# Redesigning a minibinder for ribosomal RNA small subunit methyltransferase D

The target was ribosomal RNA small subunit methyltransferase D from Gammaproteobacteria.

Target sequence: MAVTNQVRIIAGRWRGRKLDFPDAEGLRPTSDRIRETLFNWLVPVIPGARCLDAFAGSGALGFEAASRGADRVVMLERNPVIVTALQASRDRIDDGVIEIYATDAASWLRRCDTPFDLVFLDPPFSDSHALSDSVEALVAGEGIKPGGRIYLELPKQAPLPGLPEDWIQQKANVAGQVSYYLFRRKLAASD

Starting minibinder: QVNYMDEDEDIARTIARLLRVARRYRRRLDEDDDDGDDDDRQRDYRKQFNYLLELLIYFLAYL

Folding the sequences together gives this model.
């Protein structure tokens, strides 16, 4: 089946390759502008990292992390049409780094037993509770390592959800109608 | 003291990790020389190694 939309991988071993994604309600790939800024912030983070793309969508974030040298990228997506497209992209491009699960993100995160160095939380804006639910699930499942980074994307002007006190904001920006943030979970205390 | 020390630690940790990952891709290039079944994969590994070296040079310039 023909896919009418594409996103280009920006850097790494797959630079210039394209991800096809379907027309699906609420599917909005992170803009080129945001991805360029975000992955510049993440340059020192990604090589060798274990990454989670909790609301994978087009795969733009997860495939980019894999392309830039992440050791493992887990992608979660609940929409089976989108999962099929992600699997097709993985089959064309991946060399064994990407895992895809057809699942609800919060449910998967509560059962997660291996923490991540980097987590992307970019839920569809139409689901007003998805971000806060996934933050709670990430905390409950202990899914983010001390020192790990968490990316949050939400509508411009939307308030941040309640976040743990040990998540320190490192970056924040606005592009168009999107606010986006990078947090770091503090390392264990040592004085 | 904290901001300066943390920045220096982040740079050194970044360099060490880049070296480790670059060595991994270098080993993959050596191991896959005789594979013969995927020139695209060997090309990808070379691109990854070169990308990681460029990052390494960038961060070393800040030491």
């Amino acid at each position: 089946m023909a896919v009418t939309n594409q996103v280009r991988i920006i850097a790494g071993r797959w630079r210039g390759r394209k991800l096809d994604f379907p027309d699906a309600e609420g599917l909005r790939p992170t803009s080129d502008r945001i991805r360029e800024t975000l992955f510049n912030w993440l340059v020192p983070v990604i090589p060798g990292a274990r990454c989670l793309d909790a609301f994978a969508g087009s795969g733009a974030l997860g495939f980019e992390a894999a392309s830039r040298g992440a050791d493992r990228v887990v992608m979660l997506e609940r929409n089976p049409v989108i999962v099929t497209a992600l699997q097709a992209s993985r089959d064309r491009i991946d060399d064994g780094v990407i895992e895809i699960y057809a699942t609800d993100a919060a449910s998967w995160l509560r059962r997660c037993d291996t923490p991540f160095d980097l987590v992307f939380l970019d839920p569809p804006f139409s689901d007003s509770h998805a971000l806060s639910d996934s933050v709670e699930a990430l905390v409950a499942g202990e899914g983010i390592k001390p020192g790990g980074r968490i990316y949050l994307e939400l509508p411009k002007q939307a308030p941040l959800p309640g976040l743990p006190e040990d998540w320190i904001q490192q970056k924040a920006n606005v592009a168009g109608q999107v606010s986006y943030y990078l947090f770091r979970r503090k390392l264990a205390a040592s004085d | 003291q904290v901001n300066y020390m943390d920045e220096d630690e982040d740079i050194a940790r970044t360099i060490a990790r880049l070296l480790r990952v670059a060595r991994r891709y270098r080993r993959r290039l050596d191991e896959d020389d005789d594979d013969g079944d995927d020139d695209d994969r060997q090309r990808d590994y070379r691109k990854q190694f070169n990308y990681l070296l460029e990052l390494l040079i960038y961060f070393l310039a800040y030491l």

Every structure and binding outcome here was computed, and none was measured in an experiment.

Candidate 1. The replacements were L18I and V21H in the binder's first helix and L55W in its second. L18 and V21 had rested on target P47, and L55 on target V43. The model suggested that the trio greatly hindered recognition of the target, so the starting design remained the parent, the best so far. No reliable pose emerged. A polar histidine or bulky tryptophan may have fitted this hydrophobic patch poorly, but their effects could not be separated.

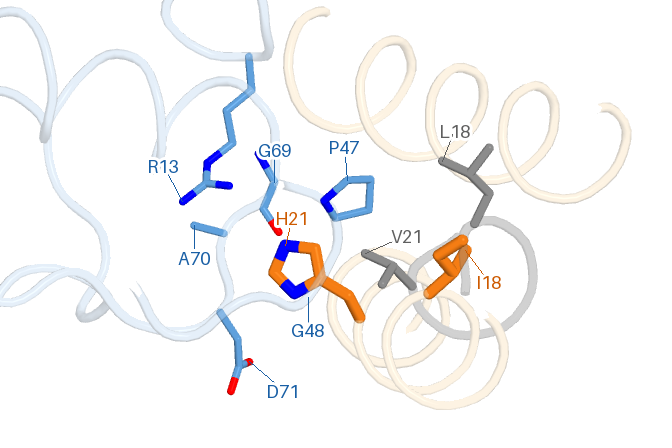
V21H and L18I near target P47, G48 and D71, with old side chains gray, new ones orange and target residues blue. Only one of the repeated predictions is pictured each time, with dashes for its possible hydrogen bonds; the text goes by what most predictions agree on, which may be fewer bonds.

Candidate 2. K47M removed the charge from a second-helix residue that lay against target R13. Relative to the parent, it probably bound about the same, and it was not kept. Methionine only grazed target G12, R13 and R15. Binder Y51 lost its hydrogen bond to target R68, while binder R13 no longer sat near the like-charged target R184, changes that may have offset each other.

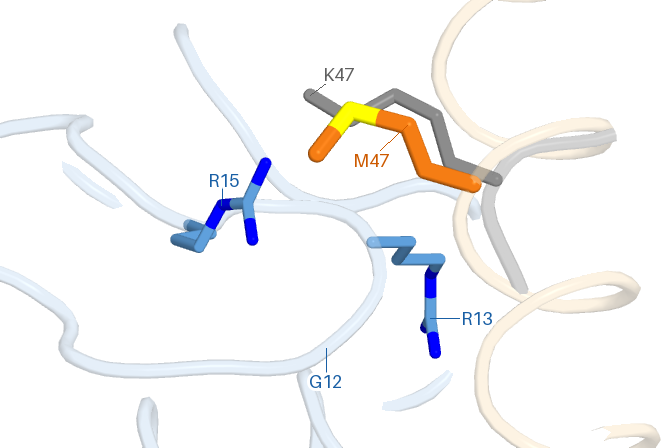
K47M beside target G12, R13 and R15.

Candidate 3. K47D put a short, negative side chain in place of the same lysine against target R13. The complex was predicted to form far less readily, and the parent stayed. The model could not place this binder with confidence. An acid might have been expected to suit the nearby target arginines, so the contacts left the result unexplained.

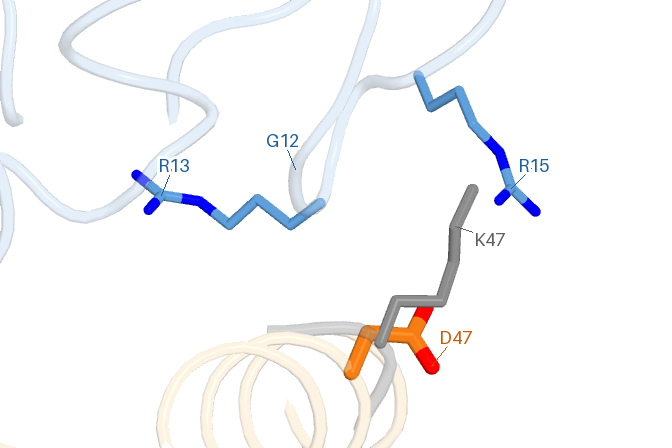
K47D beside target G12, R13 and R15.

Candidate 4. R23I made a first-helix position hydrophobic, replacing an arginine with no lasting target contact. This was a predicted upgrade to binding, and it became the parent. Isoleucine made no lasting contact either, but binder R13 was no longer close to target R184. Reduced repulsion may have helped, although the same pairing had disappeared with K47M without a net benefit.

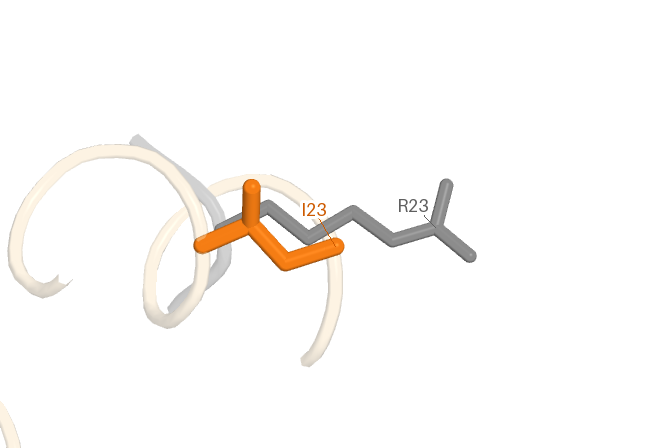
R23I, with no target residue close enough to draw.

Candidate 5. D40E lengthened an acidic side chain in the second helix that had no consistent partner on the target. The short version was likely no change in binding, and the parent was retained. Glutamate also found no partner, which was probably why the extra reach mattered little.

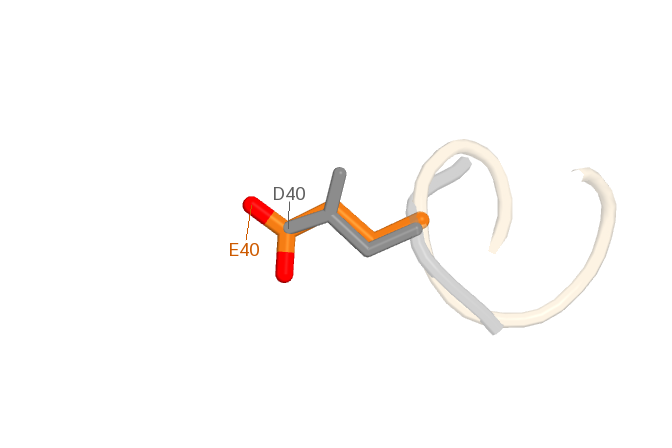
D40E, with no target residue within drawing range.

Candidate 6. D8Y, Y25W and D44W placed large aromatics in the binder's opening loop, first helix and second helix, respectively. D8 had no stable contact, whereas Y25 and D44 both leaned on target R13, with Y25 also hydrogen bonding to it. The model indicated severely hindered recognition, and the set was dropped. There was no dependable pose to inspect. Tryptophan lacks tyrosine's hydroxyl, and two such large rings may have crowded the target arginine.

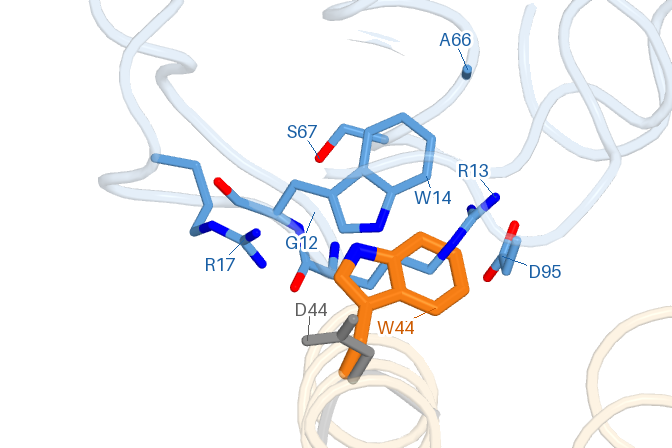
D44W laid onto the parent's pose, near target R13, W14, R17 and D95.

Candidate 7. D8Q in the loop accompanied R17E in the first helix and F59L in the second. D8 had no regular partner, but binder R17 hydrogen bonded to the backbone of target P44 and P47, and F59 covered target V43 and P44. This candidate probably bound far worse than the parent and was discarded. Its pose was uncertain. Glutamate cannot donate hydrogen bonds to backbone carbonyls as arginine does, and leucine offers less surface than phenylalanine, so either could have contributed.

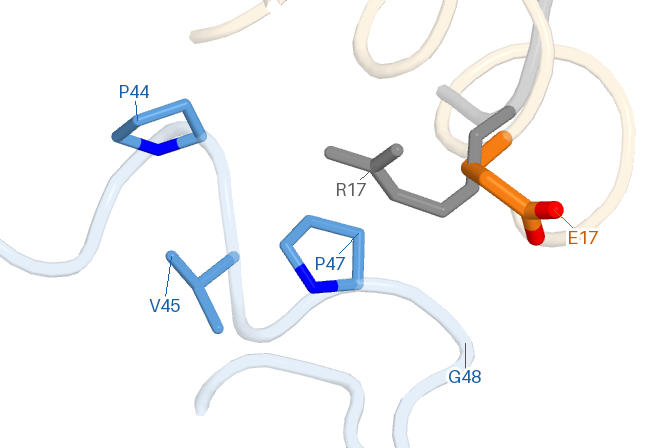
R17E beside target P44, V45, P47 and G48.

Candidate 8. L18F in the first helix came with R41L and Y45E in the second. L18 had touched target P47, while R41 lay against target D95 and Y45 just brushed it. The modelled complex formed less readily, so the parent stood. F18 reached both target P44 and P47, and binder D8 gained a backbone hydrogen bond to target R184. However, L41 hardly met D95, and E45 had no lasting contact. Losing a positive charge and adding a negative one near that aspartate may have outweighed the gains.

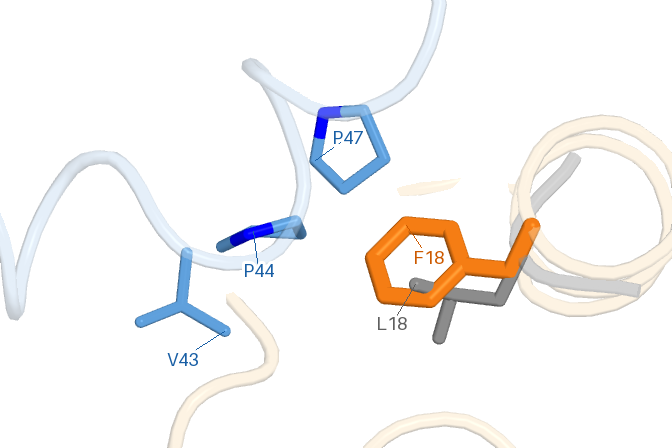
L18F beside target V43, P44 and P47.

Candidate 9. R41F, Q48F and L55F put phenylalanines along the second helix. R41 had contacted target D95, and L55 target V43, while Q48 rested on target R13 and hydrogen bonded to the backbone of target S67. The set was a large predicted downgrade to binding and was left behind. No trustworthy pose was found. Phenylalanine could not supply glutamine's hydrogen bond, though added bulk at any of these sites might also have mattered.

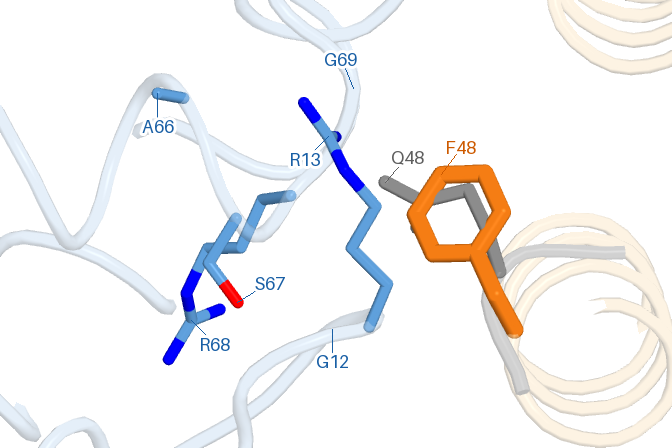
Q48F laid onto the parent's pose, near target R13, S67 and R68.

Candidate 10. R24K swapped one positive residue for another where the first helix formed a salt bridge with target D71. In short, binding was likely unchanged, and the replacement was not adopted. Lysine preserved the bridge, suggesting that charge mattered more here than arginine's particular shape.

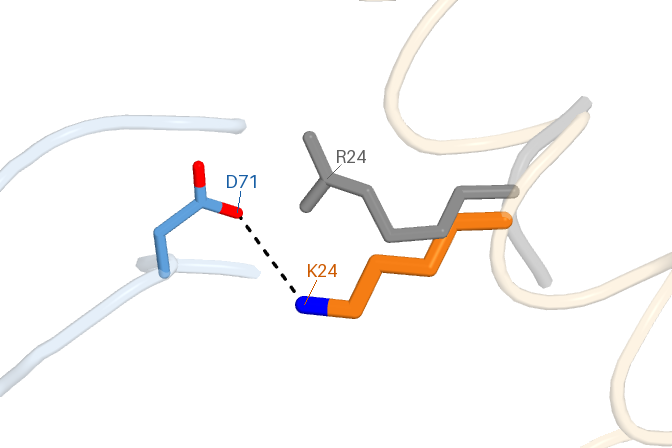
R24K beside target D71.

Candidate 11. T14I, R24K and R28K all fell in the first helix. T14 had sat against target P44, R24 paired with target D71, and R28 had no persistent contact. The model suggested enhanced recognition, and this became the parent, with R23I carried along. I14 stayed on P44, K24 kept the salt bridge, K28 remained unengaged, and binder D8 gained a backbone hydrogen bond to target R184. Isoleucine plausibly suited proline's nonpolar ring better than threonine did. R24K alone had been neutral, but T14I and R28K were never tested separately.

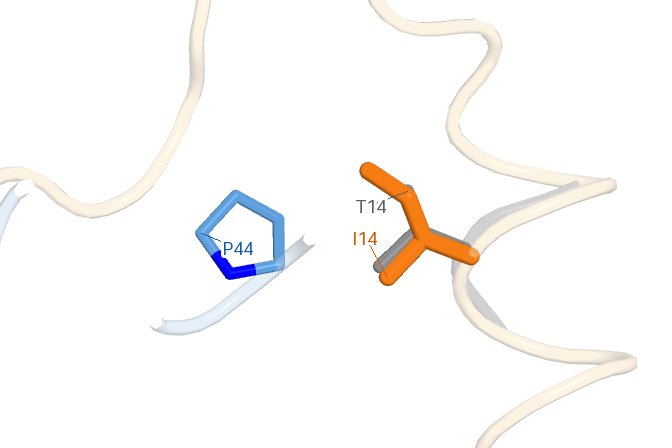
T14I beside target P44.

Candidate 12. L18T put a smaller, more polar residue where the first helix met target P47. It probably bound as well as the new parent, which was retained. Threonine still touched P47, while binder D6 gained a salt bridge with target K171 and binder R41 a hydrogen bond to the backbone of target I93. Threonine's methyl group may have preserved enough packing, and the added polar contacts brought no evident net gain.

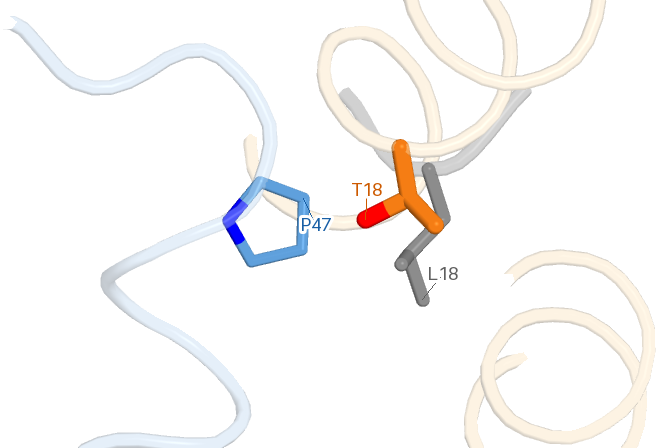
L18T beside target P47.

Candidate 13. D39E, D40E and K47N altered the second helix. Neither aspartate had a regular partner, while K47 lay on target R13 and, in this parent, hydrogen bonded to the backbone of target R15. The complex was predicted to form about as readily, and the set was not kept. E39 stayed unengaged and N47 only skimmed R13, but E40 met target R17 in a salt bridge. Gain and loss may have balanced, or both may have been small.

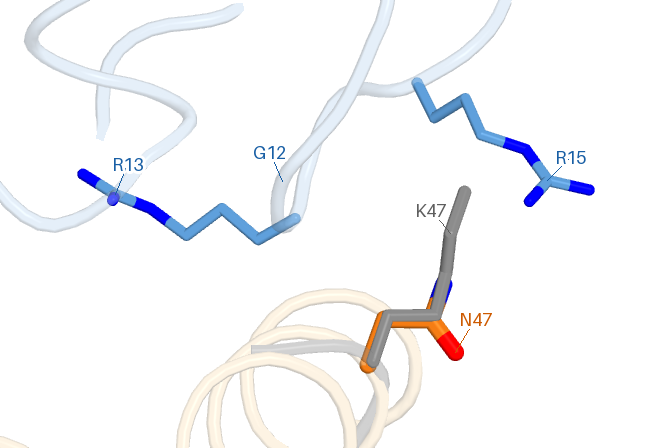
K47N beside target G12, R13 and R15.

Candidate 14. Y4H and D6E in the loop were combined with F59L in the second helix. Y4 had rested on target V43, D6 hydrogen bonded to target Q170, and F59 covered target V43 and P44. This amounted to a computed downgrade to binding, and the parent stayed. None of the new residues held a contact, and the links from binder D8 to target R184 and binder E9 to target R149 vanished. New hydrogen bonds from binder R17 to the target V45 backbone and binder Y51 to target R68 apparently could not make up for a looser loop and lost aromatic packing.

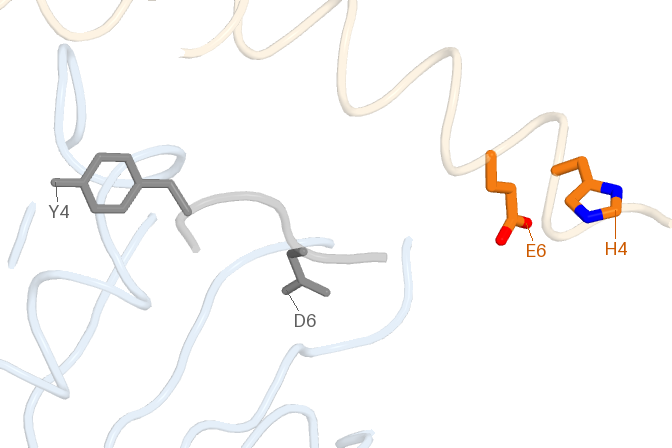
Y4H and D6E, with the old binder laid onto the new pose and no target residue close enough to draw.

Candidate 15. Y4H in the loop joined K47S and L55Q in the second helix. Y4 and L55 had both touched target V43, and K47 had engaged target R13 and R15. The upshot was likely worse binding, and the set was dropped. H4 lost its contact, S47 only grazed target G12 and R13, and Q55 remained against V43. Binder Y51 gained a hydrogen bond to target R68, but binder D8 lost its bond to target R184. A thinner, more polar covering over the valine may have been the cost.

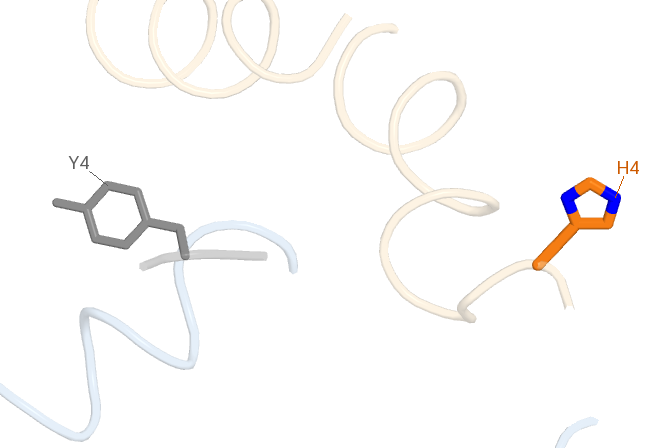
Y4H, with the old binder laid onto the new pose and no target residue within drawing range.

Candidate 16. Y4L in the loop came with Y45H and L52N in the second helix. Y4 had lain on target V43, Y45 brushed target D95, and L52 sat on target P47. The model pointed to hindered recognition, so the parent was kept. H45 still brushed D95, but L4 and N52 made no lasting contact, and binder F59 left target P44. Binder Q48 traded its hydrogen bond to target S67 for one to target R13. Weaker packing across the hydrophobic patch was a plausible cause.

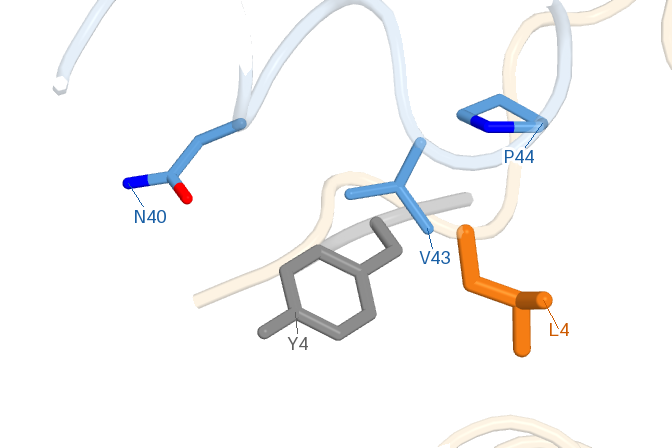
Y4L near target N40, V43 and P44.

Candidate 17. D40E was tried alone on the current parent, where this second-helix aspartate still lacked a stable contact. It probably bound the same as the parent and was not adopted. Glutamate now lay against target R17 and formed a salt bridge. Such surface pairs compete with water, which may explain the lack of benefit.

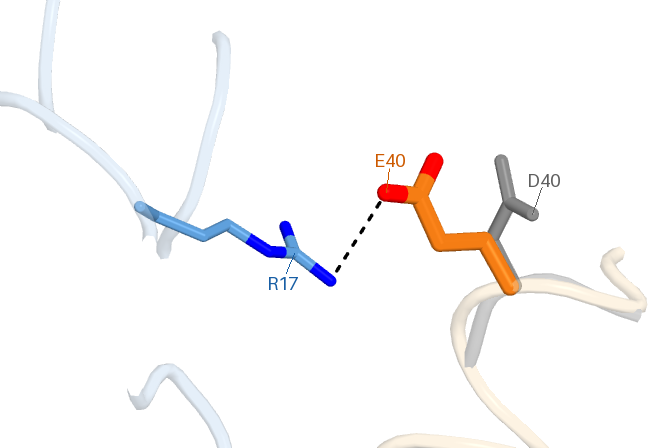
D40E beside target R17.

The best design overall was candidate 11, carrying T14I, R23I, R24K and R28K. It was predicted to bind far better than the starting design, with a confidently modelled interface.

Final sequence: QVNYMDEDEDIARIIARLLRVAIKYRRKLDEDDDDGDDDDRQRDYRKQFNYLLELLIYFLAYL

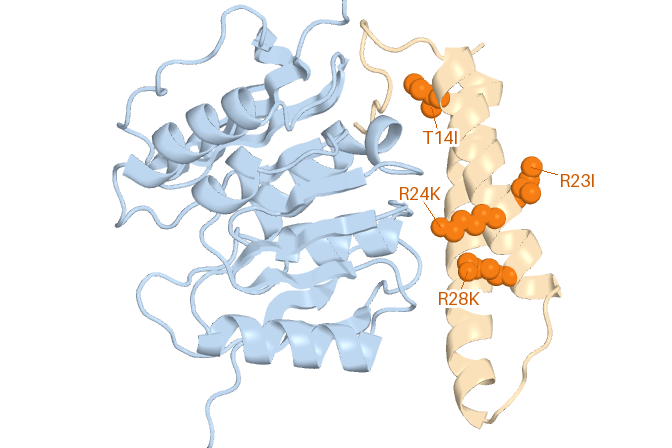
The whole final complex, with the target pale blue, the binder pale orange and side chains that differ from the start as orange spheres.

The predictions favored a nonpolar covering over target V43, P44 and P47. Binder Y4, L55 and F59 covered V43, I14 and F59 met P44, and L18, V21 and L52 surrounded P47. That suggested keeping aromatics at binder positions 4 and 59 and moderately sized aliphatic residues at the others, although position 18 tolerated threonine.

Around that patch, the favored design used binder R17 and Q48 to hydrogen bond to the target backbone, Y25 to engage target R13, and Y51 to rest on target G12 and R68. Positive residues at binder positions 20 and 24 paired with target D71, with either arginine or lysine serving at 24. The binder's acidic D6, D8 and E9 tied the loop to target Q170, R184 and R149. Isoleucine was preferred to arginine at binder position 23 despite making no lasting contact.

The predictions argued against aspartate at binder position 47, although methionine was tolerated there, and extra salt bridges earned little. They also disfavored sets that added large aromatics at existing contacts, reversed the charge of binder R17, or stripped nonpolar contact from the central patch. Because those replacements came in groups, the warnings applied to the combinations more firmly than to any single residue.